# Design review: a 73-residue minibinder against a RelE/ParE family toxin

The target is a type II toxin-antitoxin system toxin of the RelE/ParE family, from Brevundimonas; the sequence shown may be one domain of it. In cells, such toxins are held in check by a partner antitoxin.

Target sequence: MAVLIVVAQTAAFTAQARAEGMTEAEITTAINIIAANPTGGVSLGGGLYKVRVPREGSGKSGGYRVVTLYVSDNAPVVLLAVLSKSNAANFTPRALAAMKDVAKTLKSGMRP

Starting binder: DPRVAAEVRAVRALRRRVARAVAVSRRNRRRRKRNLRFVASIIRNPALSKLFLPGLRVDVVAQPARRGDDDDD

The two are predicted to dock like this:
């Protein structure tokens, strides 16, 4: 028996993926990784996860970091942001605070 | 506004594709309904519209059922 996992991209994620040169194949890979295990990344709290996604031509330690919101299977998994490892080691505290604010808005939209 | 109309048509098309998904347990039908409600609300809720539009991108992925997906049929 199959479960349908819905994955939705924010406009910010889509713009960041374009700026990073992330291919459609790489985006599909990210979606499949995330849908297979929505809690499999590093928890950032509040339903936020940081998920590693392979980048073509990068080693195992390279690639993209994707931030997702996952609350339950009763709502879409939302892709909030993407950053290549070459640009920064981690998201800044300011970026994390902004993503937590977006998550709050998203979670309020997920209530019945 | 023709941009809003196009996004409404895209959301409606997505809803039809998800509704035609493989027959599933009662719990999975509820999950589908709640997911579709959220997606449909993007157009109506300005806070959500700001985050997702223009060019809403939504993907549906079928995954193997997990432990706890049985619903005592």
């Amino acid at each position: 028996m199959a479960v349908l996992i819905v994955v939705a991209q924010t406009a910010a994620f889509t713009a960041q993926a374009r700026a990073e040169g992330m291919t459609e194949a790489e985006i599909t890979t990210a979606i499949n990784i995330i849908a297979a295990n929505p809690t499999g990344g590093v928890s950032l709290g509040g339903g936020l996860y940081k998920v590693r996604v392979p980048r073509e031509g990068s080693g195992k330690s390279g690639g993209y970091r994707v931030v997702t919101l996952y609350v339950s299977d009763n709502a879409p998994v939302v892709l909030l942001a993407v950053l290549s490892k070459s640009n920064a080691a981690n998201f800044t505290p300011r970026a994390l605070a902004a993503m937590k604010d977006v998550a709050k808005t998203l979670k309020s939209g997920m209530r019945p | 506004d023709p941009r809003v109309a196009a996004e409404v048509r895209a959301v409606r098309a997505l809803r039809r594709r998800v509704a035609r998904a493989v027959a599933v347990s009662r719990r999975n039908r509820r999950r589908r309904k709640r997911n579709l409600r959220f997606v449909a609300s993007i157009i109506r809720n300005p806070a959500l519209s700001k985050l997702f539009l223009p060019g809403l991108r939504v993907d549906v992925v079928a995954q193997p059922a997990r432990r706890g997906d049985d619903d005592d049929d």

Structures and outcomes alike are computed, resting on a model's own judgement of the interface, and nothing here is measured.

The starting binder meets the target in two ways. Its first strand runs along the target strand from Leu4 to Gln9, with backbone hydrogen bonds from binder Arg57, Asp59 and Val61 to target Gln9, Val7 and Ile5. Around that strand, binder helices supply side chains. Phe52 and Leu51 lie against a greasy patch that includes target Leu106, Phe38 sits by target Pro76 and Met110, and Arg31 forms a salt bridge with target Asp73. Binder Arg57 also pairs with target Glu24.

Each mutant below is built on the best design so far. Its mutations are kept only if it comes out ahead in the prediction.

## 1. N35D and A47S

The mutant combines N35D on helix 2 with A47S on helix 3, and computed binding goes down by a large margin. The best design so far is unchanged. Binder Asn35 lies against target Val6, Ala75 and Pro76, and its side chain hydrogen-bonds to the backbone of target Asp73. Asp35 keeps Val6 and Pro76 but loses that bond. A likely reason is that a new negative charge sits poorly near target Asp73, which is also negative. Position 47 grazes target Thr105 before and after, though its share of the loss can't be separated.

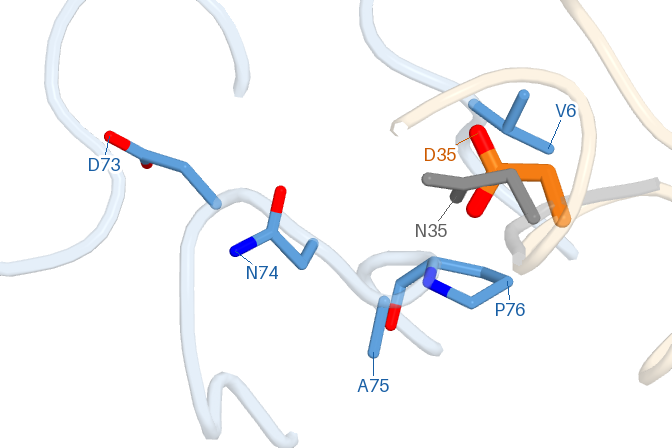
Close-up of N35D, with the old side chain in gray, the new one in orange and target residues Val6, Asp73, Asn74, Ala75 and Pro76 in blue. Throughout, dashed lines are the polar contacts of just the one model drawn; the text counts only contacts that most of the models share.

## 2. R34H

With R34H on helix 2, the modelled interaction is essentially unchanged, so the mutation is not carried forward. Binder Arg34 rests against target Asn74, and His34 does the same. Both side chains are polar and sizeable, which probably suits a polar neighbor like asparagine equally well.

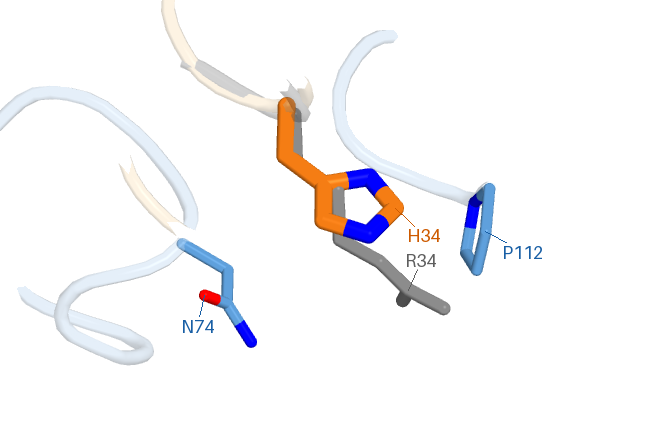
Close-up of R34H, with target residues Asn74 and Pro112 drawn.

## 3. F52M and V60H

F52M on helix 3 joins V60H on the first strand, and the mutant comes out far behind in the prediction. Neither mutation is kept. Binder Phe52 fills a pocket lined by target Ala8, Gln9, Thr10, Val78 and Leu106, while binder Val60 touches target Leu4. The model no longer places the mutant reliably, so its new contacts can't be read. Losing a large aromatic from a mostly greasy pocket may contribute, as may putting a polar histidine beside leucine; the pair doesn't say which matters more.

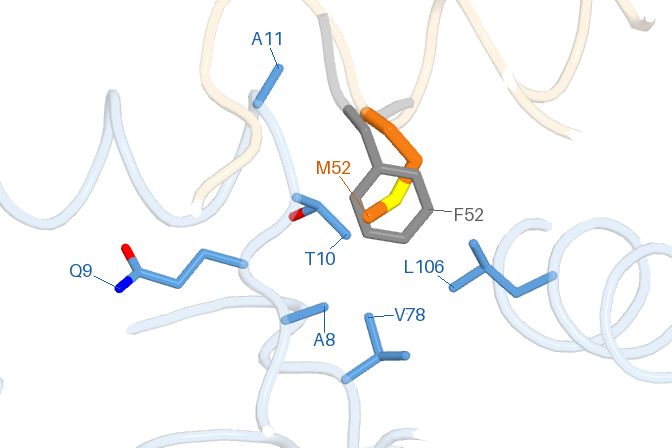
Close-up of F52M, with target residues Ala8, Gln9, Thr10, Ala11, Val78 and Leu106 drawn.

## 4. F52M and R57S

Here F52M is paired with R57S, on the first strand. The modelled interaction again gets much weaker, and the best design so far stands. Besides the aromatic at 52, this mutant gives up binder Arg57, whose charge pairs with target Glu24 and whose side chain lies on target Gln9. Serine is short and uncharged, so it can't replace that salt bridge. Once more the placement is too uncertain to interpret, and the two mutations can't be told apart.

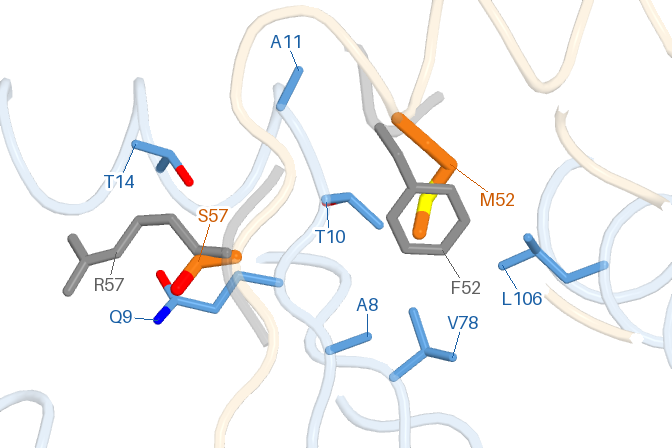
Close-up of F52M and R57S, with target residues Ala8, Gln9, Thr10, Ala11, Thr14, Val78 and Leu106 drawn.

## 5. V22F and D70L

V22F on helix 1 and D70L on helix 4 go in together, and computed binding goes up. Both mutations are carried forward. Binder Val22 has no steady contact with the target, whereas Phe22 reaches target Leu4 and Val6. The larger aromatic side chain plausibly covers greasy surface that valine leaves open. Binder Ala21 gives up its contact with target Leu4, and binder Arg27 gains one with target Met1. Position 70 touches nothing steadily in either version, so the contacts point to V22F, but no mutant tests it alone.

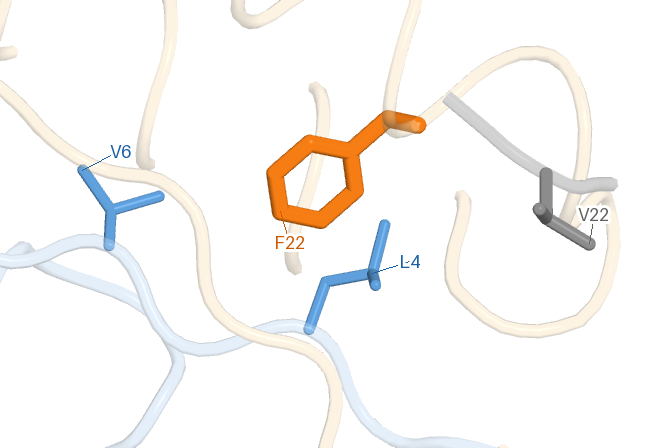
Close-up of V22F, with the old binder laid onto the new pose and target residues Leu4 and Val6 drawn.

## 6. F52N

F52N stands alone, and the mutant falls far behind in the prediction. The best design so far keeps its phenylalanine. This time the loss belongs to position 52 by itself. Asparagine is smaller and polar, a poor replacement for an aromatic ring among target Ala8, Val78 and Leu106. The model has no trustworthy placement for this mutant either, so the contacts of Asn52 remain unknown.

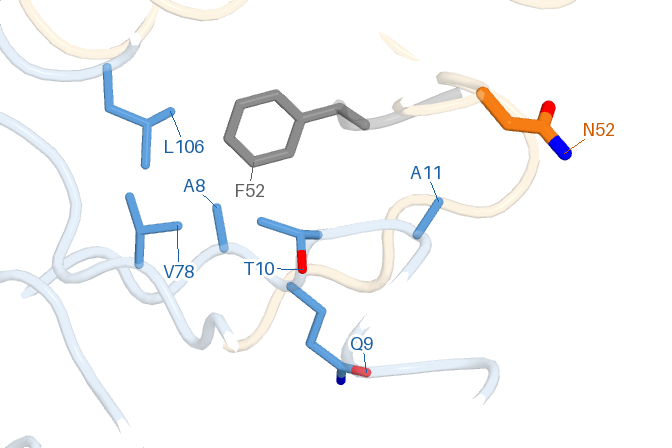
Close-up of F52N, with the mutant laid onto the earlier design's pose and target residues Ala8, Gln9, Thr10, Ala11, Val78 and Leu106 drawn.

## 7. A62Q

A62Q, on the first strand, leaves computed binding level, and the mutation is not kept. Binder Ala62 only grazes target Ala2, Val3 and Leu4; the longer Gln62 settles more firmly against Ala2 and Leu4. Nearby, binder Gln63 moves from target Ala35 and Ala36 to target Val3. The gains and losses may roughly cancel.

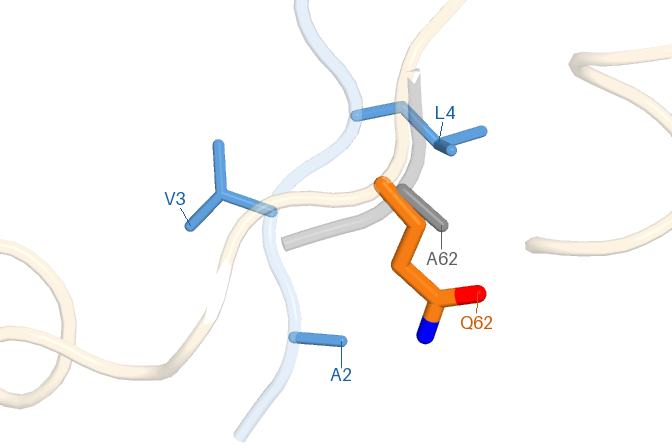
Close-up of A62Q, with target residues Ala2, Val3 and Leu4 drawn.

## 8. V18I

V18I, on helix 1, makes the modelled interaction stronger and is carried forward. Binder Val18 just brushes target Val6, while Ile18 makes a proper contact with it. One more carbon of greasy side chain beside a valine is a reasonable explanation. Helix 2 also resettles: binder Arg31 now hydrogen-bonds through its side chain to the backbones of target Leu4 and Asp73, while binder Asn35 loses its own bond to Asp73.

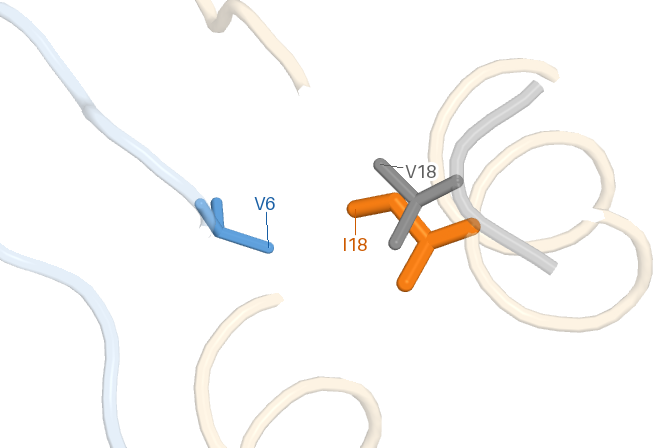
Close-up of V18I, with target residue Val6 drawn.

## 9. D59I

D59I, at the middle of the first strand, sends computed binding sharply down, and Asp59 stays. Yet Ile59 keeps both listed contacts, the backbone pairing with target Val7 and the packing on target Ile31. Elsewhere, binder Arg31 loses its bond to the backbone of target Leu4, and binder Asn28 its bond to that of target Ala2. The mutation removes a negative charge, which may matter, but the contacts at position 59 don't account for so large a drop.

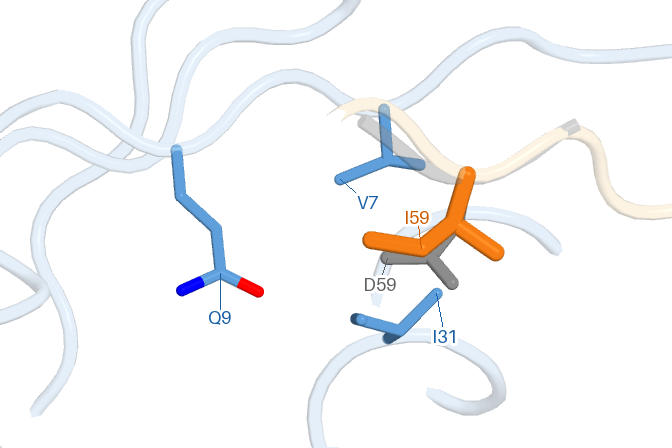
Close-up of D59I, with target residues Val7, Gln9 and Ile31 drawn.

## 10. V8T

V8T, on helix 1, comes out behind in the prediction, and the mutation is dropped. Neither Val8 nor Thr8 has a steady contact with the target. Further away, binder Arg31 loses its bonds to the backbones of target Leu4 and Asp73, and binder Asn35 regains one to Asp73. How a change at position 8 would cause this isn't clear from the contacts.

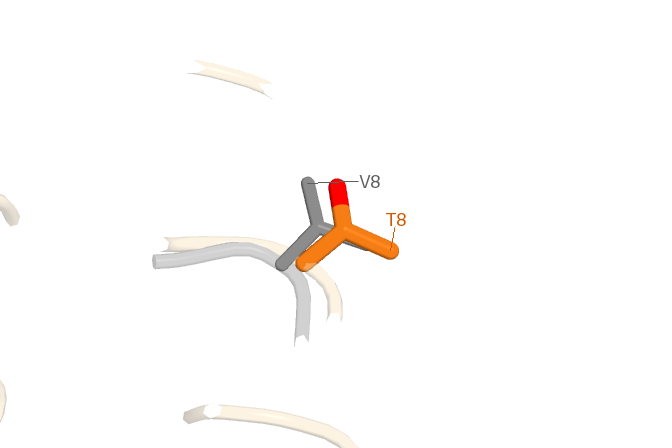
Close-up of V8T, with no target residue close enough to be drawn.

## 11. N28D and R37A

Both mutations, N28D and R37A, fall on helix 2, and together they weaken the modelled interaction severely. Neither is kept. Binder Asn28 lies on target Leu4, with side-chain hydrogen bonds to the backbones of target Ala2 and Leu4; Asp28 has no steady contact. Binder Arg37 bonds to the backbone of target Arg111, and Ala37 is too short to do so. Loss of these polar contacts fits the result, without showing which site costs more.

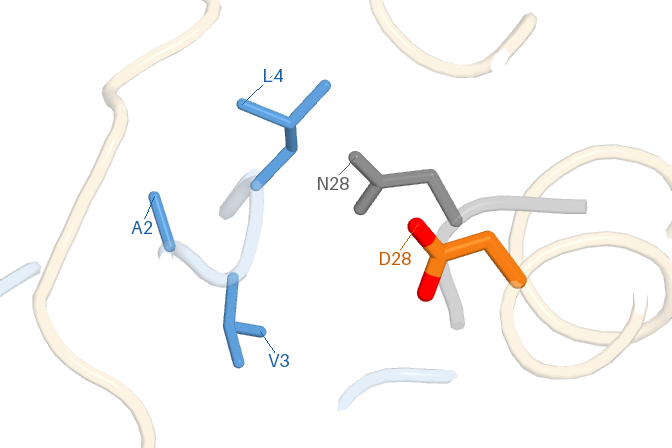
Close-up of N28D, with target residues Ala2, Val3 and Leu4 drawn.

## 12. L56G and D59S

L56G, in the loop before the first strand, is combined with D59S, and the mutant lands far behind in the prediction. The best design so far is retained. Gly56 grazes target Gln9, Thr10, Ala11 and Thr14, where Leu56 grazes only Gln9, and the backbone of neighboring binder Gly55 gains a bond to Thr14. Ser59 keeps the backbone pairing with target Val7 but leaves target Ile31. As with D59I, a negative charge disappears, though L56G may share the blame.

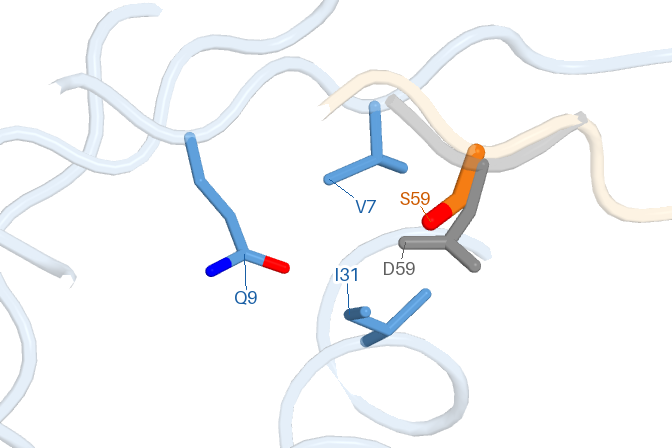
Close-up of D59S, with target residues Val7, Gln9 and Ile31 drawn.

## 13. F38H and Q63Y

F38H on helix 2 comes with Q63Y in the loop after the first strand, and computed binding drops heavily. Both are discarded. Binder Phe38 sits among target Pro76, Leu106, Gly109 and Met110. His38 keeps Pro76 and Met110 and gains a bond to the backbone of target Asn74, but loses Leu106 and Gly109. A more polar ring probably suits this greasy spot less well. Tyr63 keeps its backbone pairing with target Val3 but loses Gln63's side-chain bond to the backbone of target Ala35, so either site could be responsible.

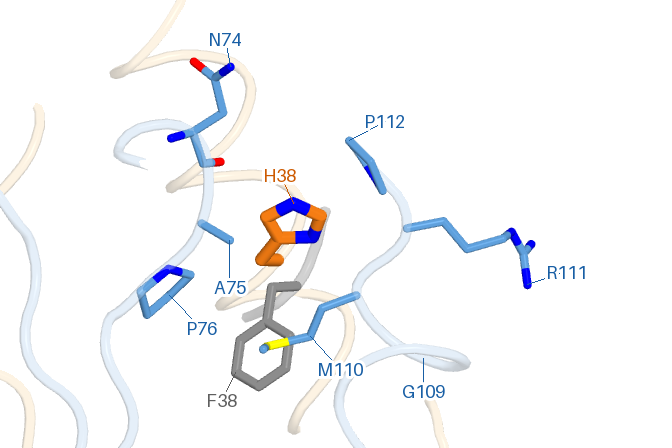
Close-up of F38H, with target residues Asn74, Ala75, Pro76, Gly109, Met110, Arg111 and Pro112 drawn.

## 14. R57I

R57I tests position 57 alone, and the modelled interaction becomes far weaker. Arg57 remains. Ile57 still pairs through its backbone with target Gln9 and still lies against it; what vanishes at this position is the salt bridge with target Glu24. Isoleucine carries no charge to answer that glutamate, which is the likeliest reason for the fall.

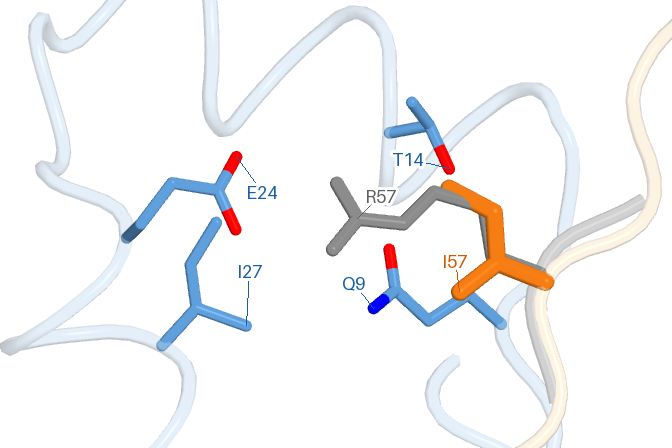
Close-up of R57I, with target residues Gln9, Thr14, Glu24 and Ile27 drawn.

## 15. L56V

With L56V, computed binding goes down, and Leu56 is kept. Leucine only grazes target Gln9, and the smaller valine has no steady contact at all. The lost reach may play a part, but so light a touch explains little by itself.

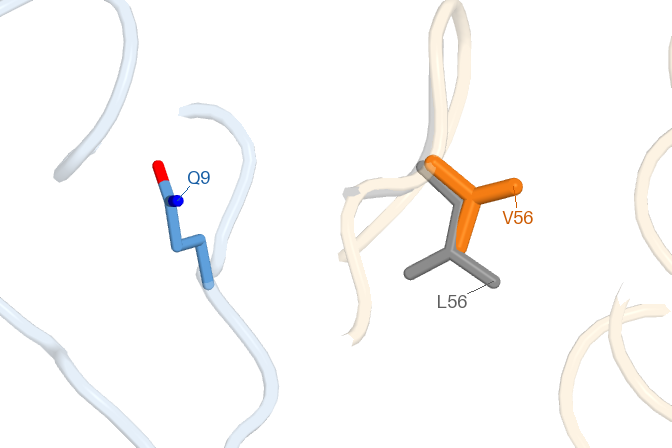
Close-up of L56V, with target residue Gln9 drawn.

## 16. L51I and D59S

L51I on helix 3 accompanies D59S, and the mutant comes out behind in the prediction, so neither is adopted. Ile51 keeps the backbone pairing with target Ala11 and the packing on target Val102, Thr105 and Leu106, and adds Thr10. Ser59 keeps its contacts with target Val7 and Ile31. Little at either site explains the loss. The missing charge at 59 is again a candidate, not a proven cause.

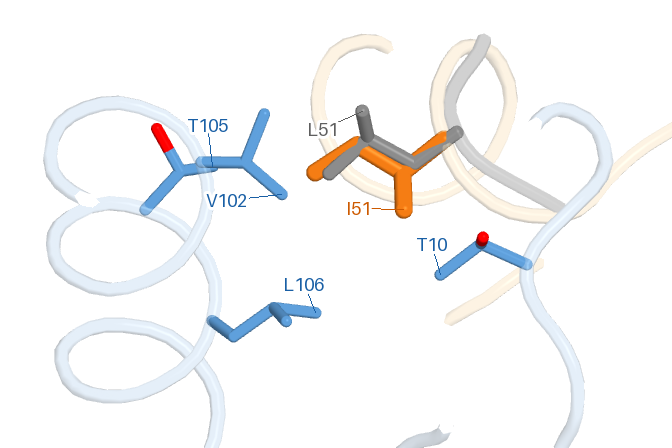
Close-up of L51I, with target residues Thr10, Val102, Thr105 and Leu106 drawn.

## 17. I18V and L56G

I18V restores the original valine on helix 1, alongside L56G, and the modelled interaction gets much weaker. The best design so far keeps Ile18 and Leu56. Val18 returns to merely brushing target Val6. Since V18I brought a gain of only moderate size, undoing it seems too little to explain the whole drop, which suggests that glycine at 56 also costs something.

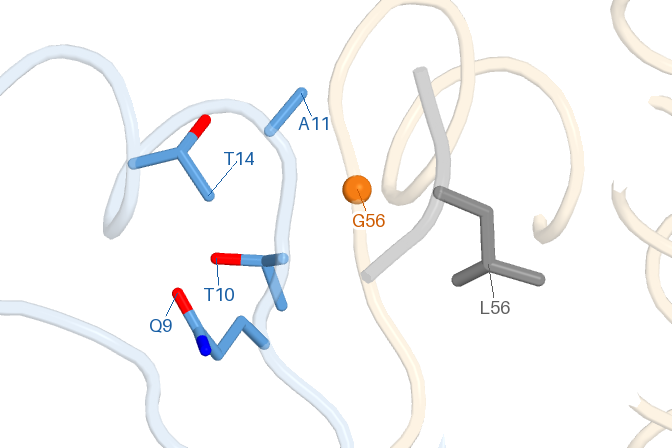
Close-up of L56G, with target residues Gln9, Thr10, Ala11 and Thr14 drawn.

## 18. K50A

K50A, on helix 3, puts the mutant ahead in the prediction, and the mutation is carried forward. Neither Lys50 nor Ala50 has a steady contact with the target. The one listed change is distant, with binder Asn28 now also touching target Val3. The contacts leave the gain unexplained.

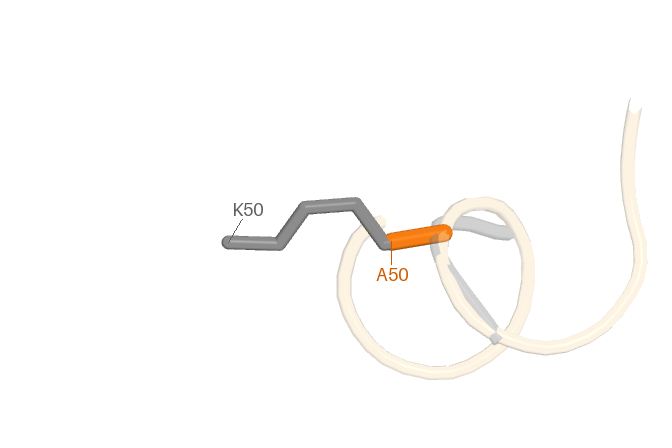
Close-up of K50A, with no target residue close enough to be drawn.

## The final design

The overall best is the last mutant, which carries V18I, V22F, K50A and D70L. Its predicted binding is far stronger than the starting design's, and the model is confident in the interface.

Final binder: DPRVAAEVRAVRALRRRIARAFAVSRRNRRRRKRNLRFVASIIRNPALSALFLPGLRVDVVAQPARRGDLDDD

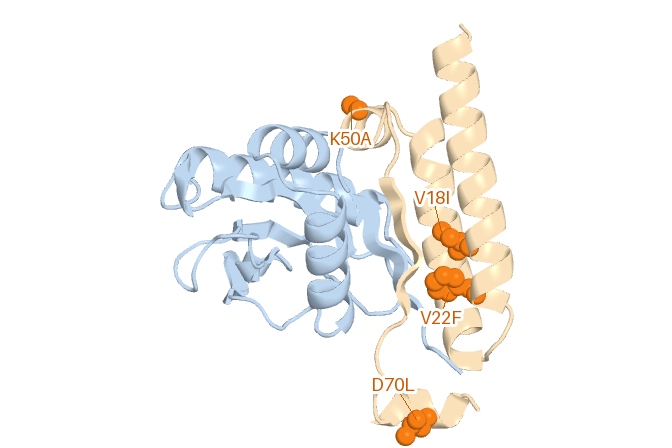
The whole final complex, with the target in pale blue, the binder in pale orange and the side chains that differ from the start as orange spheres.

## What this target wants from a binder

The predictions favor a strand laid along target residues Val3 to Gln9, braced by helices with well-matched side chains. Position 52 needs a large aromatic for the pocket around target Ala8, Val78 and Leu106: asparagine fails there alone, and methionine fails in both pairings. Position 57 needs a positive charge to meet target Glu24, as R57I shows most directly.

On helix 1, the predictions favor larger greasy side chains facing target Leu4 and Val6. Isoleucine at 18 helps by itself; phenylalanine at 22 probably helps, though it arrived with D70L.

Helix 2 seems to want neutral asparagines at 28 and 35, an arginine at 37 and an aromatic, greasy side chain at 38, but every loss at these sites came from a paired mutant. Position 34 is more forgiving, accepting arginine or histidine, and position 62 accepts alanine or glutamine.

Keep Asp59: isoleucine is costly alone, and serine appears only in losing pairs, although the contacts don't explain why. Keep Leu56 as well, since valine weakens predicted binding and glycine accompanies large losses. Avoid trimming the aromatics or removing the charge at 57. Finally, don't treat positions without contacts as free: V8T hurts and K50A helps in the prediction, and neither touches the target.